# An antibody Fv against the glycine cleavage system H protein

A lysine in a loop is the signature residue of the glycine cleavage system H protein, where it carries a lipoyl group. The target here comes from Paenibacillaceae, and the binder is an antibody Fv.

Target: MEIVQEYKYSEGHIWVRIDGNRATIGLTDFAQEEFGIIVFIELPEVGEKLTAGEPLGSMESVKTVTELYAPLSGQVLDINRELGSNPGLINMSPYHKGWILTMALEDPSELDGLWDAARYEQTYAHE

Starting design: VH: QVQLKESGPGILQPSQTLSLTCSFSGFSDELRKSAFSWIRQPSGKGLEWLAHIGYLGRKKYNPSLKSRLKISKDTSNNQVFLKITSVDTADTATYYCVQRPRPYWGQGTSVTVSS VL: DIVLTQSPGSLAVSLGQRATISCRASESLQILKYILLHWYQQKPGQPPKLLIYRGDERESGIPDRFSGSGSRTDFTLTINPVEADDVATYYCQQILLVPLTFGAGTKLEIK

The two are predicted to dock like this:
């Protein structure tokens, strides 16, 4: 399992990189391995409001369709437009080229509910 | 167990709007997490993918027809729809509804655009 | 767009012999170990029927005489032995990139 120690993590397999009042999010290496190769992804629009714990989008893999849950509340600032035509970037480069969106944080206190890398690894490493 | 059935007008004239419905039934809770595509096939010819609608309703279109296509769905009534505006004889084909990610095809509905 | 080139366009095979159908992609259809290509059989008046899922995984109910193989850009559907019920057109489909595309088809006949 590849992990980025500096990132925060949701129980829903979303990594979060914090940059001041902004966050970049994507799918973890563990989750992309479990879900299989992603062939379609549904992303929100720039400007859309996300609510922590509610769906932000969905992924269709070769195995199944599943929802992506927002790790934090706030407004979408940008989306990775390469994922529209090449969603397999999430599988090949989950922490880098496979980023999903950036957002402005509405409530920075929600960061306290995210997991550090150690907790995420301990929760999922043996599954 | 899952059944997909397409329906449409059969015959229409050039410049009209083609409206197609795909009704599906016999699905489990996992199948509610499905996405759908429309694919067409002119008689004696190959298959052409037209449109895709994701689980949450976001849409993708074949760029060659994008301005004329509208896909939508009504999950409460288990239906997926396709509209093609300004049809001409080149739109004559059998139209299929296909469930994804595991491709499951309906029986198809024949559409003829006659002048 | 990813172009799929099937060969041959048509094929006549004696009963009990092997049929080999090729599909070549303009770009690799392989991500990691996954092959993002399907094979279909279509008989006149019927919808396409899934034979091979993801390059080499036989669909439920499909006889062992159908097999898929290949990697990256070169894929093969093999029917061995060919039976009379196999008279049909065979299509490959890529599911890697939108627009999703199909090969032009290979017609199989019994000679």
């Amino acid at each position: 399992m590849e992990i980025v120690q500096e990132y925060k993590y949701s129980e829903g397999h979303i990594w979060v990189r914090i940059d001041g009042n902004r966050a970049t999010i994507g799918l973890t290496d563990f989750a992309q391995e479990e879900f299989g190769i992603i062939v379609f992804i549904e992303l929100p629009e720039v400007g859309e409001k996300l609510t922590a714990g509610e769906p932000l989008g969905s992924m269709e893999s070769v195995k199944t369709v599943t929802e992506l849950y927002a790790p934090l509340s706030g407004q979408v600032l940008d989306i990775n437009r390469e994922l529209g035509s090449n969603p397999g970037l999430i599988n090949m480069s989950p922490y880098h080229k496979g980023w999903i969106l950036t957002m402005a944080l509405e409530d920075p206190s929600e960061l306290d509910g995210l997991w550090d890398a150690a907790r995420y690894e301990q929760t999922y490493a043996h599954e | 167990q899952v059944q997909l059935k397409e329906s449409g007008p059969g015959i229409l004239q050039p410049s009209q709007t083609l409206s197609l419905t795909c009704s599906f039934s016999g699905f489990s809770d996992e199948l509610r997490k499905s996405a759908f595509s429309w694919i067409r096939q002119p008689s004696g010819k190959g298959l052409e993918w037209l449109a895709h609608i994701g689980y949450l309703g976001r849409k993708k279109y074949n760029p060659s027809l994008k301005s004329r296509l509208k896909i939508s769905k009504d999950t409460s009534n288990n239906q997926v729809f396709l509209k093609i505006t300004s049809v001409d004889t080149a739109d004559t084909a059998t139209y299929y509804c296909v469930q994804r990610p595991r491709p499951y095809w309906g029986q198809g509905t024949s559409v003829t655009v006659s002048s | 767009d990813i172009v799929l080139t099937q060969s041959p366009g048509s094929l006549a095979v004696s009963l009990g012999q092997r049929a080999t159908i090729s599909c070549r992609a303009s770009e690799s259809l392989q991500i990691l170990k996954y092959i993002l290509l399907h094979w279909y059989q279509q008989k006149p008046g019927q919808p396409p029927k899934l034979l091979i899922y993801r390059g080499d995984e036989r669909e439920s109910g499909i006889p062992d005489r159908f097999s898929g193989s290949g990697s990256r850009t070169d894929f093969t559907l093999t029917i061995n032995p060919v039976e009379a019920d196999d008279v049909a057109t065979y299509y490959c489909q890529q599911i890697l990139l939108v627009p999703l595309t199909f090969g032009a088809g290979t017609k199989l006949e019994i000679k």

All structures and binding outcomes below are predicted by computation, and none is measured. Binder residues are marked VH or VL and numbered sequentially along each chain, not by an antibody scheme. Each variant is compared with the parent sequence, the best design so far.

## CDR-H2

Would the VH Leu56→Lys variant hurt the binder's grip on the target? The starting design has no reliable pose, so the leucine has no assignable contacts.

Prediction: Yes, it would weaken binding. The pose stays uncertain, and contacts offer no explanation.

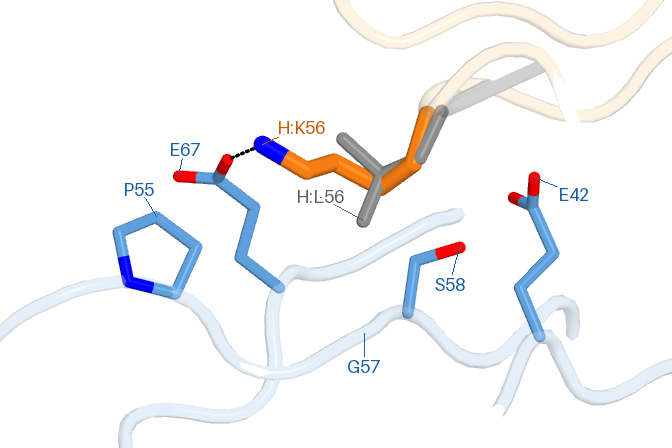
VH Leu56→Lys with target Glu42, Gly57 and Ser58; the old side chain is gray, the new one orange and target residues blue. Throughout, dashed lines are the polar contacts of just the one model drawn; the text follows the consensus of the predictions, so the two can differ.

How would binding shift if the binder took on VH His52→Met? The histidine's partners are likewise undefined.

Prediction: It would likely weaken. Methionine lacks the ring and its hydrogen-bonding nitrogens, but without a dependable pose the cause is open.

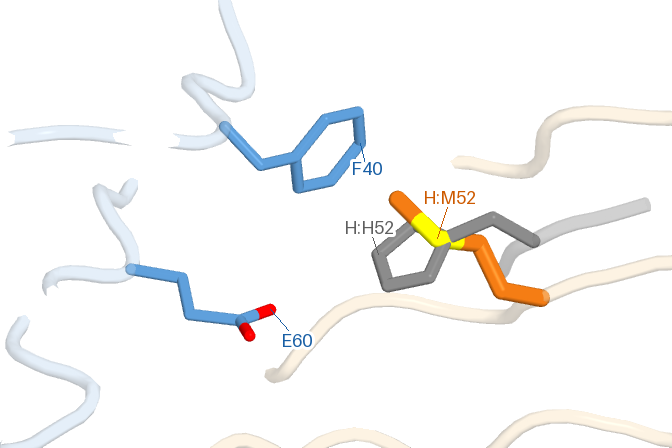
VH His52→Met with target Phe40 and Glu60.

Would VH Leu56→Asn, in the same unplaced loop, be an affinity-maturing change?

Prediction: No, it erodes affinity, and the pose remains unresolved. Both a charged and a neutral polar replacement fare worse, which suggests that leucine's hydrophobic character matters.

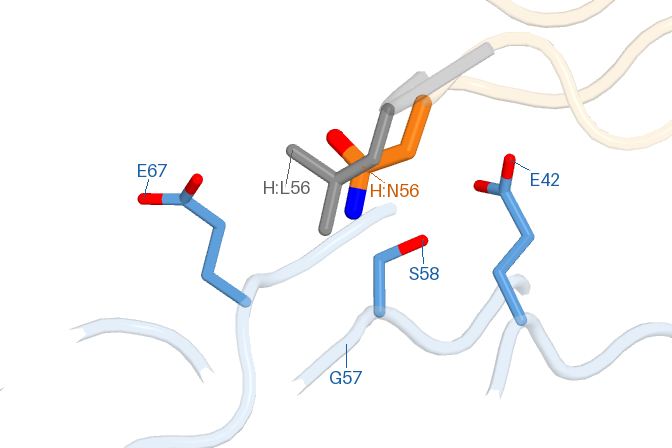
VH Leu56→Asn with target Glu42, Gly57, Ser58 and Glu67.

## CDR-L3, CDR-H3 and CDR-L1

Is VL Leu97→Lys worth synthesizing for tighter binding? This CDR-L3 leucine has no defined contacts either.

Prediction: Yes, likely worth it. The binder now has a credible pose, with the lysine brushing target Ser85 and Asn86. A flexible, charged side chain may suit this polar edge better. The change enters the parent sequence.

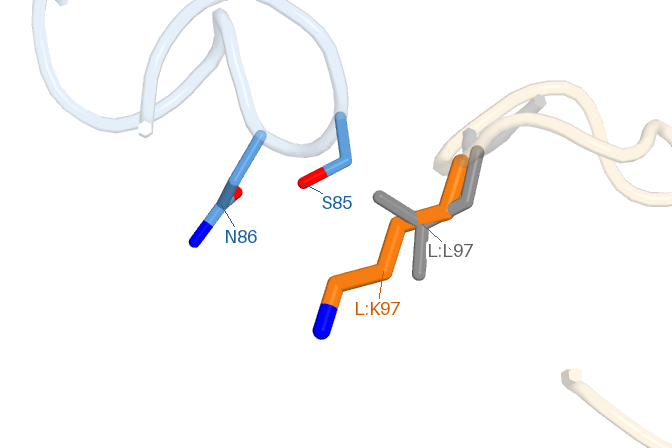
VL Leu97→Lys with target Ser85 and Asn86.

Would VH Arg100→His loosen the binder's grip? This CDR-H3 arginine lies against target Glu60 and forms a salt bridge with it.

Prediction: No, binding should hold steady. Histidine only grazes Glu60, while VH Arg58 gains contact with target Leu43. The salt bridge may be dispensable, or its loss offset. The parent keeps arginine.

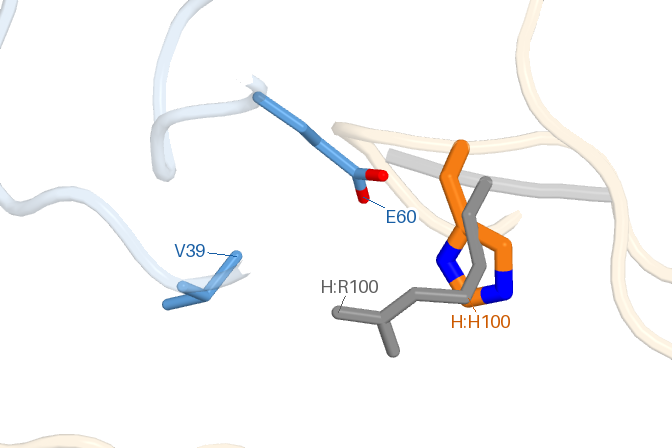
VH Arg100→His with target Val39 and Glu60.

How would binding respond to VL Ile31→Phe? The isoleucine, in CDR-L1, rests against target Ile37 and Met92.

Prediction: It would likely weaken, and the pose becomes uncertain again. Both residues are hydrophobic, so shape is the probable issue: a broad, rigid ring may not fit where isoleucine does.

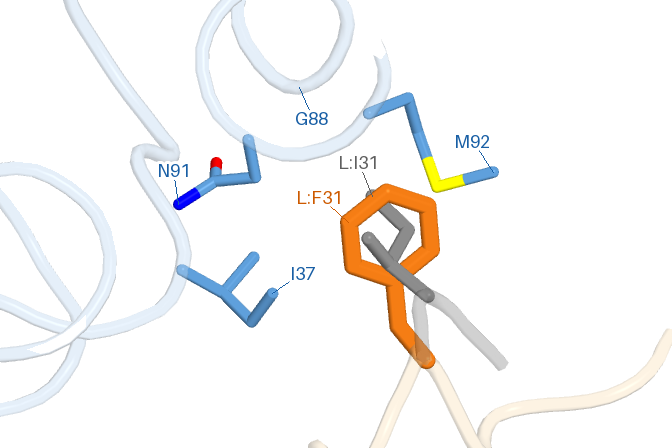
VL Ile31→Phe with target Ile37, Gly88 and Met92.

## CDR-H2 and CDR-H1

Would VH Lys60→Phe count as affinity maturation? The lysine, in CDR-H2, lies against target Phe40.

Prediction: Yes, it matures affinity. Phenylalanine keeps that contact, and VH Trp49 and VH Arg100 now meet Phe40 too. An aromatic partner plausibly encloses the target's ring better than a charged chain does. The change is carried forward, although it brings VL Arg54 near the like charge of target Lys63.

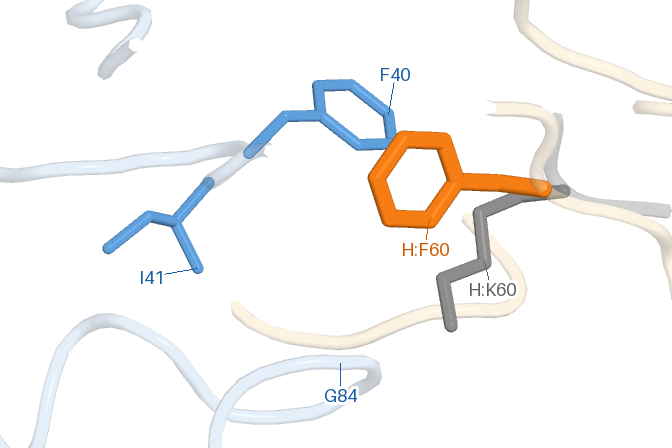
VH Lys60→Phe with target Phe40, Ile41 and Gly84.

Is VH Ser34→Val worth making if the goal is tighter binding? This CDR-H1 serine has no consistent contact with the target.

Prediction: Yes, binding should improve greatly. Valine makes no steady contact either, but its neighbor VH Lys33 now settles against target Val65. The effect seems indirect, perhaps because the branched side chain steadies the loop. Valine joins the parent sequence.

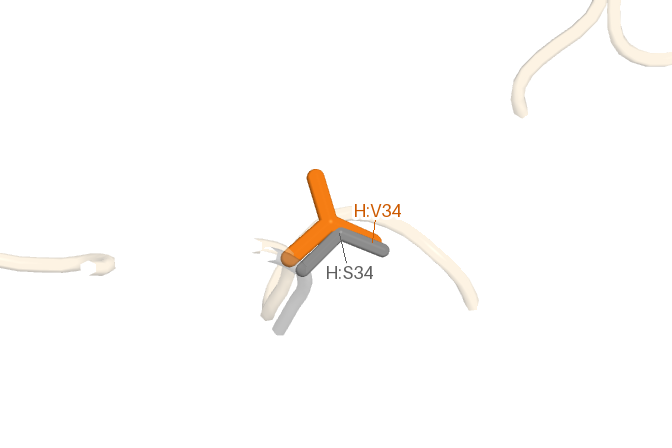
VH Ser34→Val, with no target residue close enough to be drawn.

Would VH Arg58→Lys hurt the binder's hold? This CDR-H2 arginine forms salt bridges with target Glu45 and Glu48, lies against Glu42 and Pro44, and hydrogen-bonds to the Leu43 backbone. Its own backbone bonds to Glu42.

Prediction: Yes, it would weaken binding. Lysine loses the Glu48 bridge and the Pro44 contact while keeping the rest. Charge alone appears insufficient, probably because arginine's broad guanidinium group can engage more partners at once.

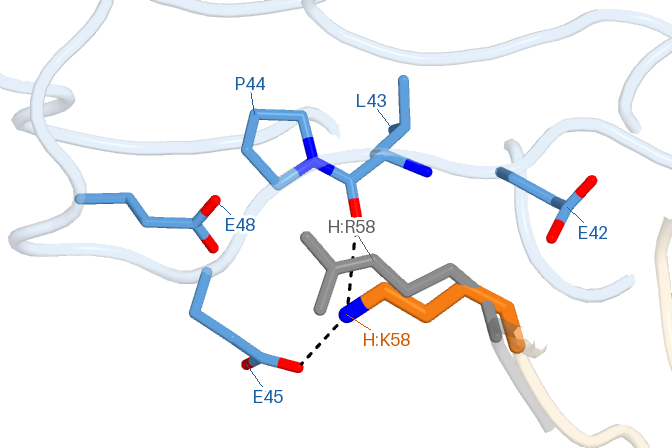
VH Arg58→Lys with target Glu42, Pro44, Glu45 and Glu48.

## CDR-H3 and CDR-H1

How would binding shift with VH Arg100→Thr? The arginine now touches target Phe40 as well as bridging to Glu60.

Prediction: It would probably not shift. Threonine hydrogen-bonds to Glu60, and VH Pro101 loses contact with target Val62. As with histidine, the salt bridge seems optional. Arginine stays in the parent.

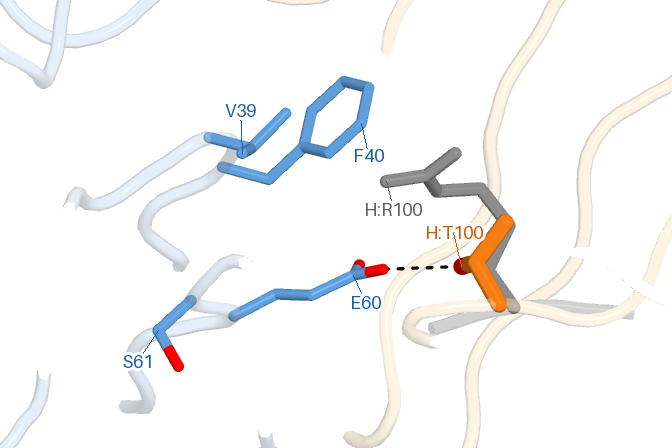
VH Arg100→Thr with target Phe40 and Glu60.

Would VH Lys33→Ser be an affinity-maturing change? The lysine, in CDR-H1, rests on target Val65.

Prediction: No, it erodes affinity severely. Serine scarcely reaches Val65, and the contact between VH Pro101 and target Val62 disappears. Lysine's long hydrocarbon stem probably covers the valine in a way that serine cannot.

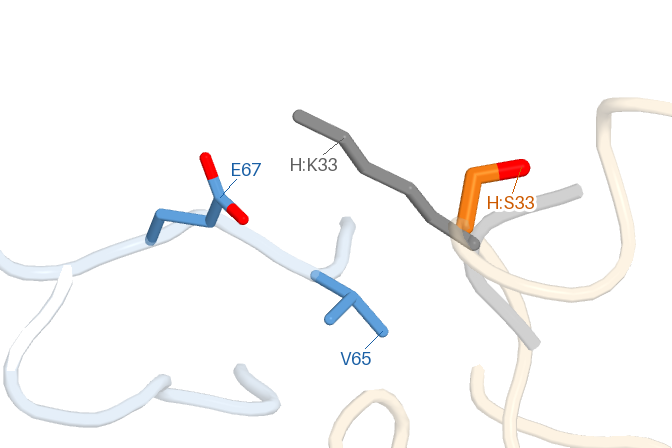
VH Lys33→Ser with target Val65 and Glu67.

Is VH Ala35→Gly worth synthesizing for a tighter binder? This CDR-H1 alanine only skims target Glu60.

Prediction: Probably not; binding looks unchanged, and alanine is retained. Glycine skims Glu60 too, so the methyl group seems to add little. VH Pro101 again leaves target Val62, suggesting that this contact is minor.

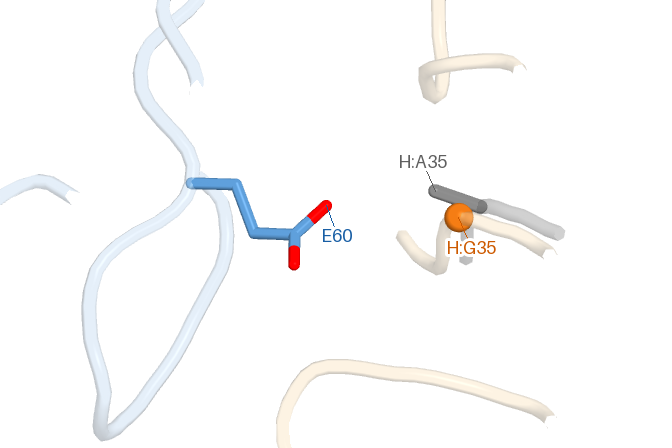
VH Ala35→Gly with target Glu60.

## CDR-L3, CDR-H2 and CDR-H3

Would VL Leu100→Gln weaken the binder's grip? The leucine, in CDR-L3, sits against target Phe40.

Prediction: No, it would improve it. Glutamine still touches Phe40, while VH Pro101 parts from target Val62. These contacts do not explain the gain, though they show that a polar residue can border the ring. The parent sequence adopts the change.

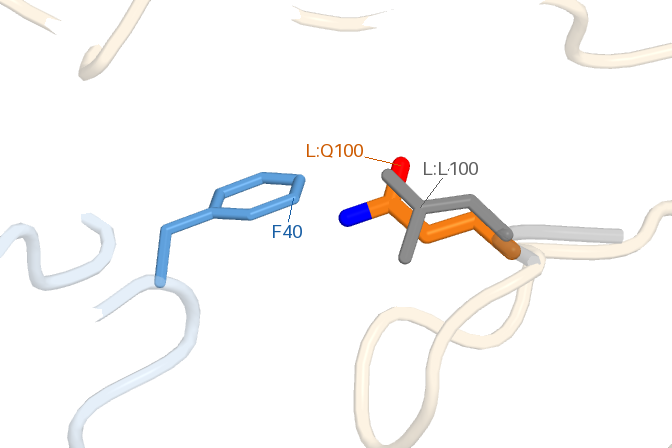
VL Leu100→Gln with target Phe40.

What would VH Gly57→Ser do to binding? This CDR-H2 glycine hydrogen-bonds to target Glu42 through its backbone.

Prediction: Binding would probably stay level. Serine preserves the bond, which needs no side chain, and adds no contact. The parent keeps glycine.

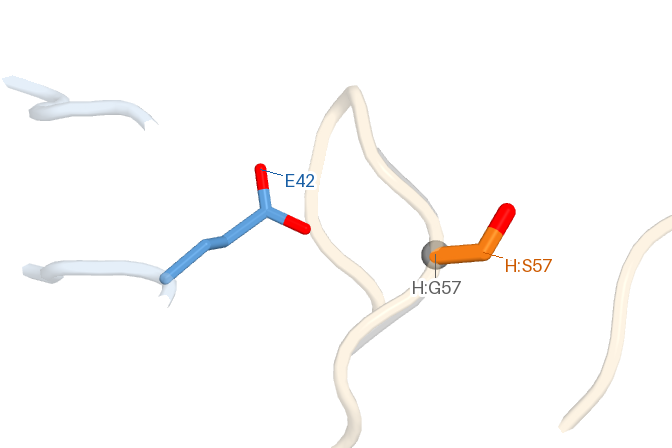
VH Gly57→Ser with target Glu42.

Would VH Pro101→Val mature affinity? The proline, in CDR-H3, nestles against target Glu60, Lys63, Thr64 and Val65.

Prediction: No, affinity falls. Valine keeps only Lys63 and Thr64. VH Arg102 gains a backbone-to-backbone hydrogen bond with target Val62, while VH Arg100 loses its bridge to Glu60. Proline's ring likely holds the loop in a shape that fits this surface.

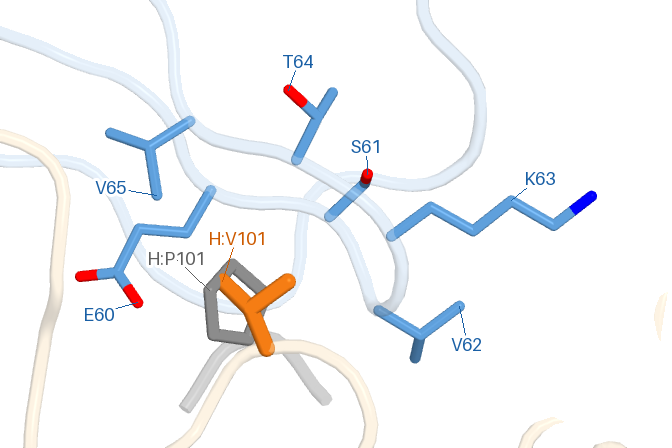
VH Pro101→Val with target Glu60, Val62, Lys63, Thr64 and Val65.

Is VH Gly54→Arg worth making for tighter binding? This CDR-H2 glycine makes only glancing contact with target Glu42.

Prediction: No, it probably binds far worse, and no trustworthy pose remains. Despite the nearby negative charge, there may be no room for arginine, or the loop may need glycine's backbone freedom.

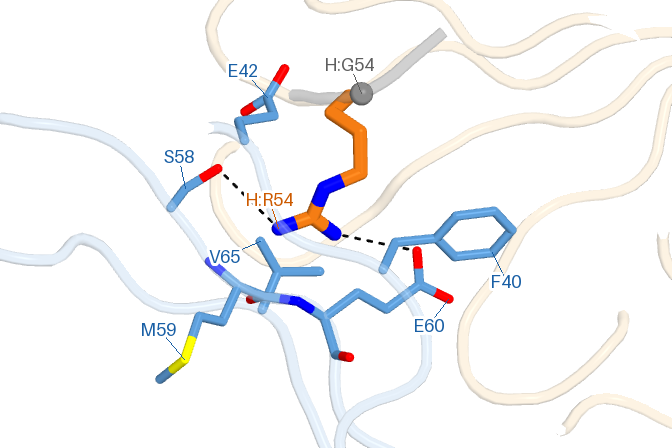
VH Gly54→Arg with target Phe40, Glu42, Ser58 and Glu60.

## The whole interface

The best design combines VH Ser34→Val/Lys60→Phe with VL Leu97→Lys/Leu100→Gln. It is predicted to bind far better than the starting design, with a confidently modelled interface.

Final design: VH: QVQLKESGPGILQPSQTLSLTCSFSGFSDELRKVAFSWIRQPSGKGLEWLAHIGYLGRKFYNPSLKSRLKISKDTSNNQVFLKITSVDTADTATYYCVQRPRPYWGQGTSVTVSS VL: DIVLTQSPGSLAVSLGQRATISCRASESLQILKYILLHWYQQKPGQPPKLLIYRGDERESGIPDRFSGSGSRTDFTLTINPVEADDVATYYCQQILKVPQTFGAGTKLEIK

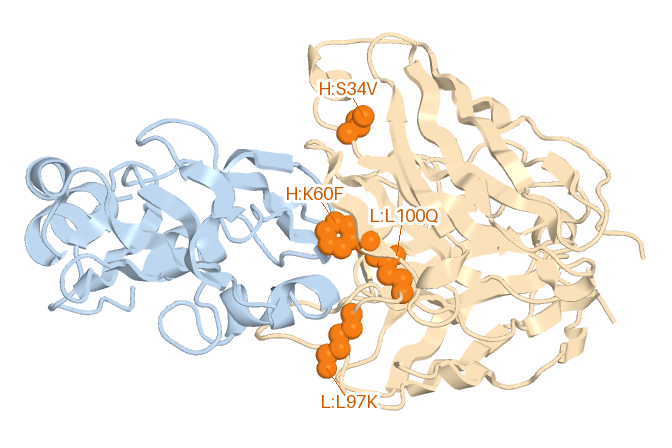
The final complex, with the target pale blue, the binder pale orange and side chains that differ from the start as orange spheres.

What does this target want from a binder? The predictions favor enclosing target Phe40, here with VH Trp49, His52, Phe60 and Arg100 and VL Val98 and Gln100. Phenylalanine is preferred to lysine at VH 60, but glutamine to leucine at VL 100, so more hydrophobicity is not always better. VH His52 also hydrogen-bonds to target Glu60, which methionine could not do.

Along the acidic stretch, the predictions favor a CDR-H2 whose backbone, from VH Tyr55 to Arg58, bonds to target Glu42. That loop does best with glycine at VH 54, leucine at VH 56 against target Glu42, Gly57 and Ser58, and arginine at VH 58 reaching both Glu45 and Glu48.

Around target Val65, the models prefer the long side chain of VH Lys33 and the ring of VH Pro101, with VH Val34 apparently helping indirectly. The light chain does best with the aliphatic VL Ile31 against target Ile37 and Met92, and the polar VL Lys97 beside target Asn86. VH 35, 57 and 100 tolerate the replacements tried.

The predictions argue against bulk at VH 54, an aromatic ring at VL 31, a short side chain at VH 33 and losing proline at VH 101. They also discourage adding positive charge simply because the site is acidic: neither lysine at VH 56 nor arginine at VH 54 helps.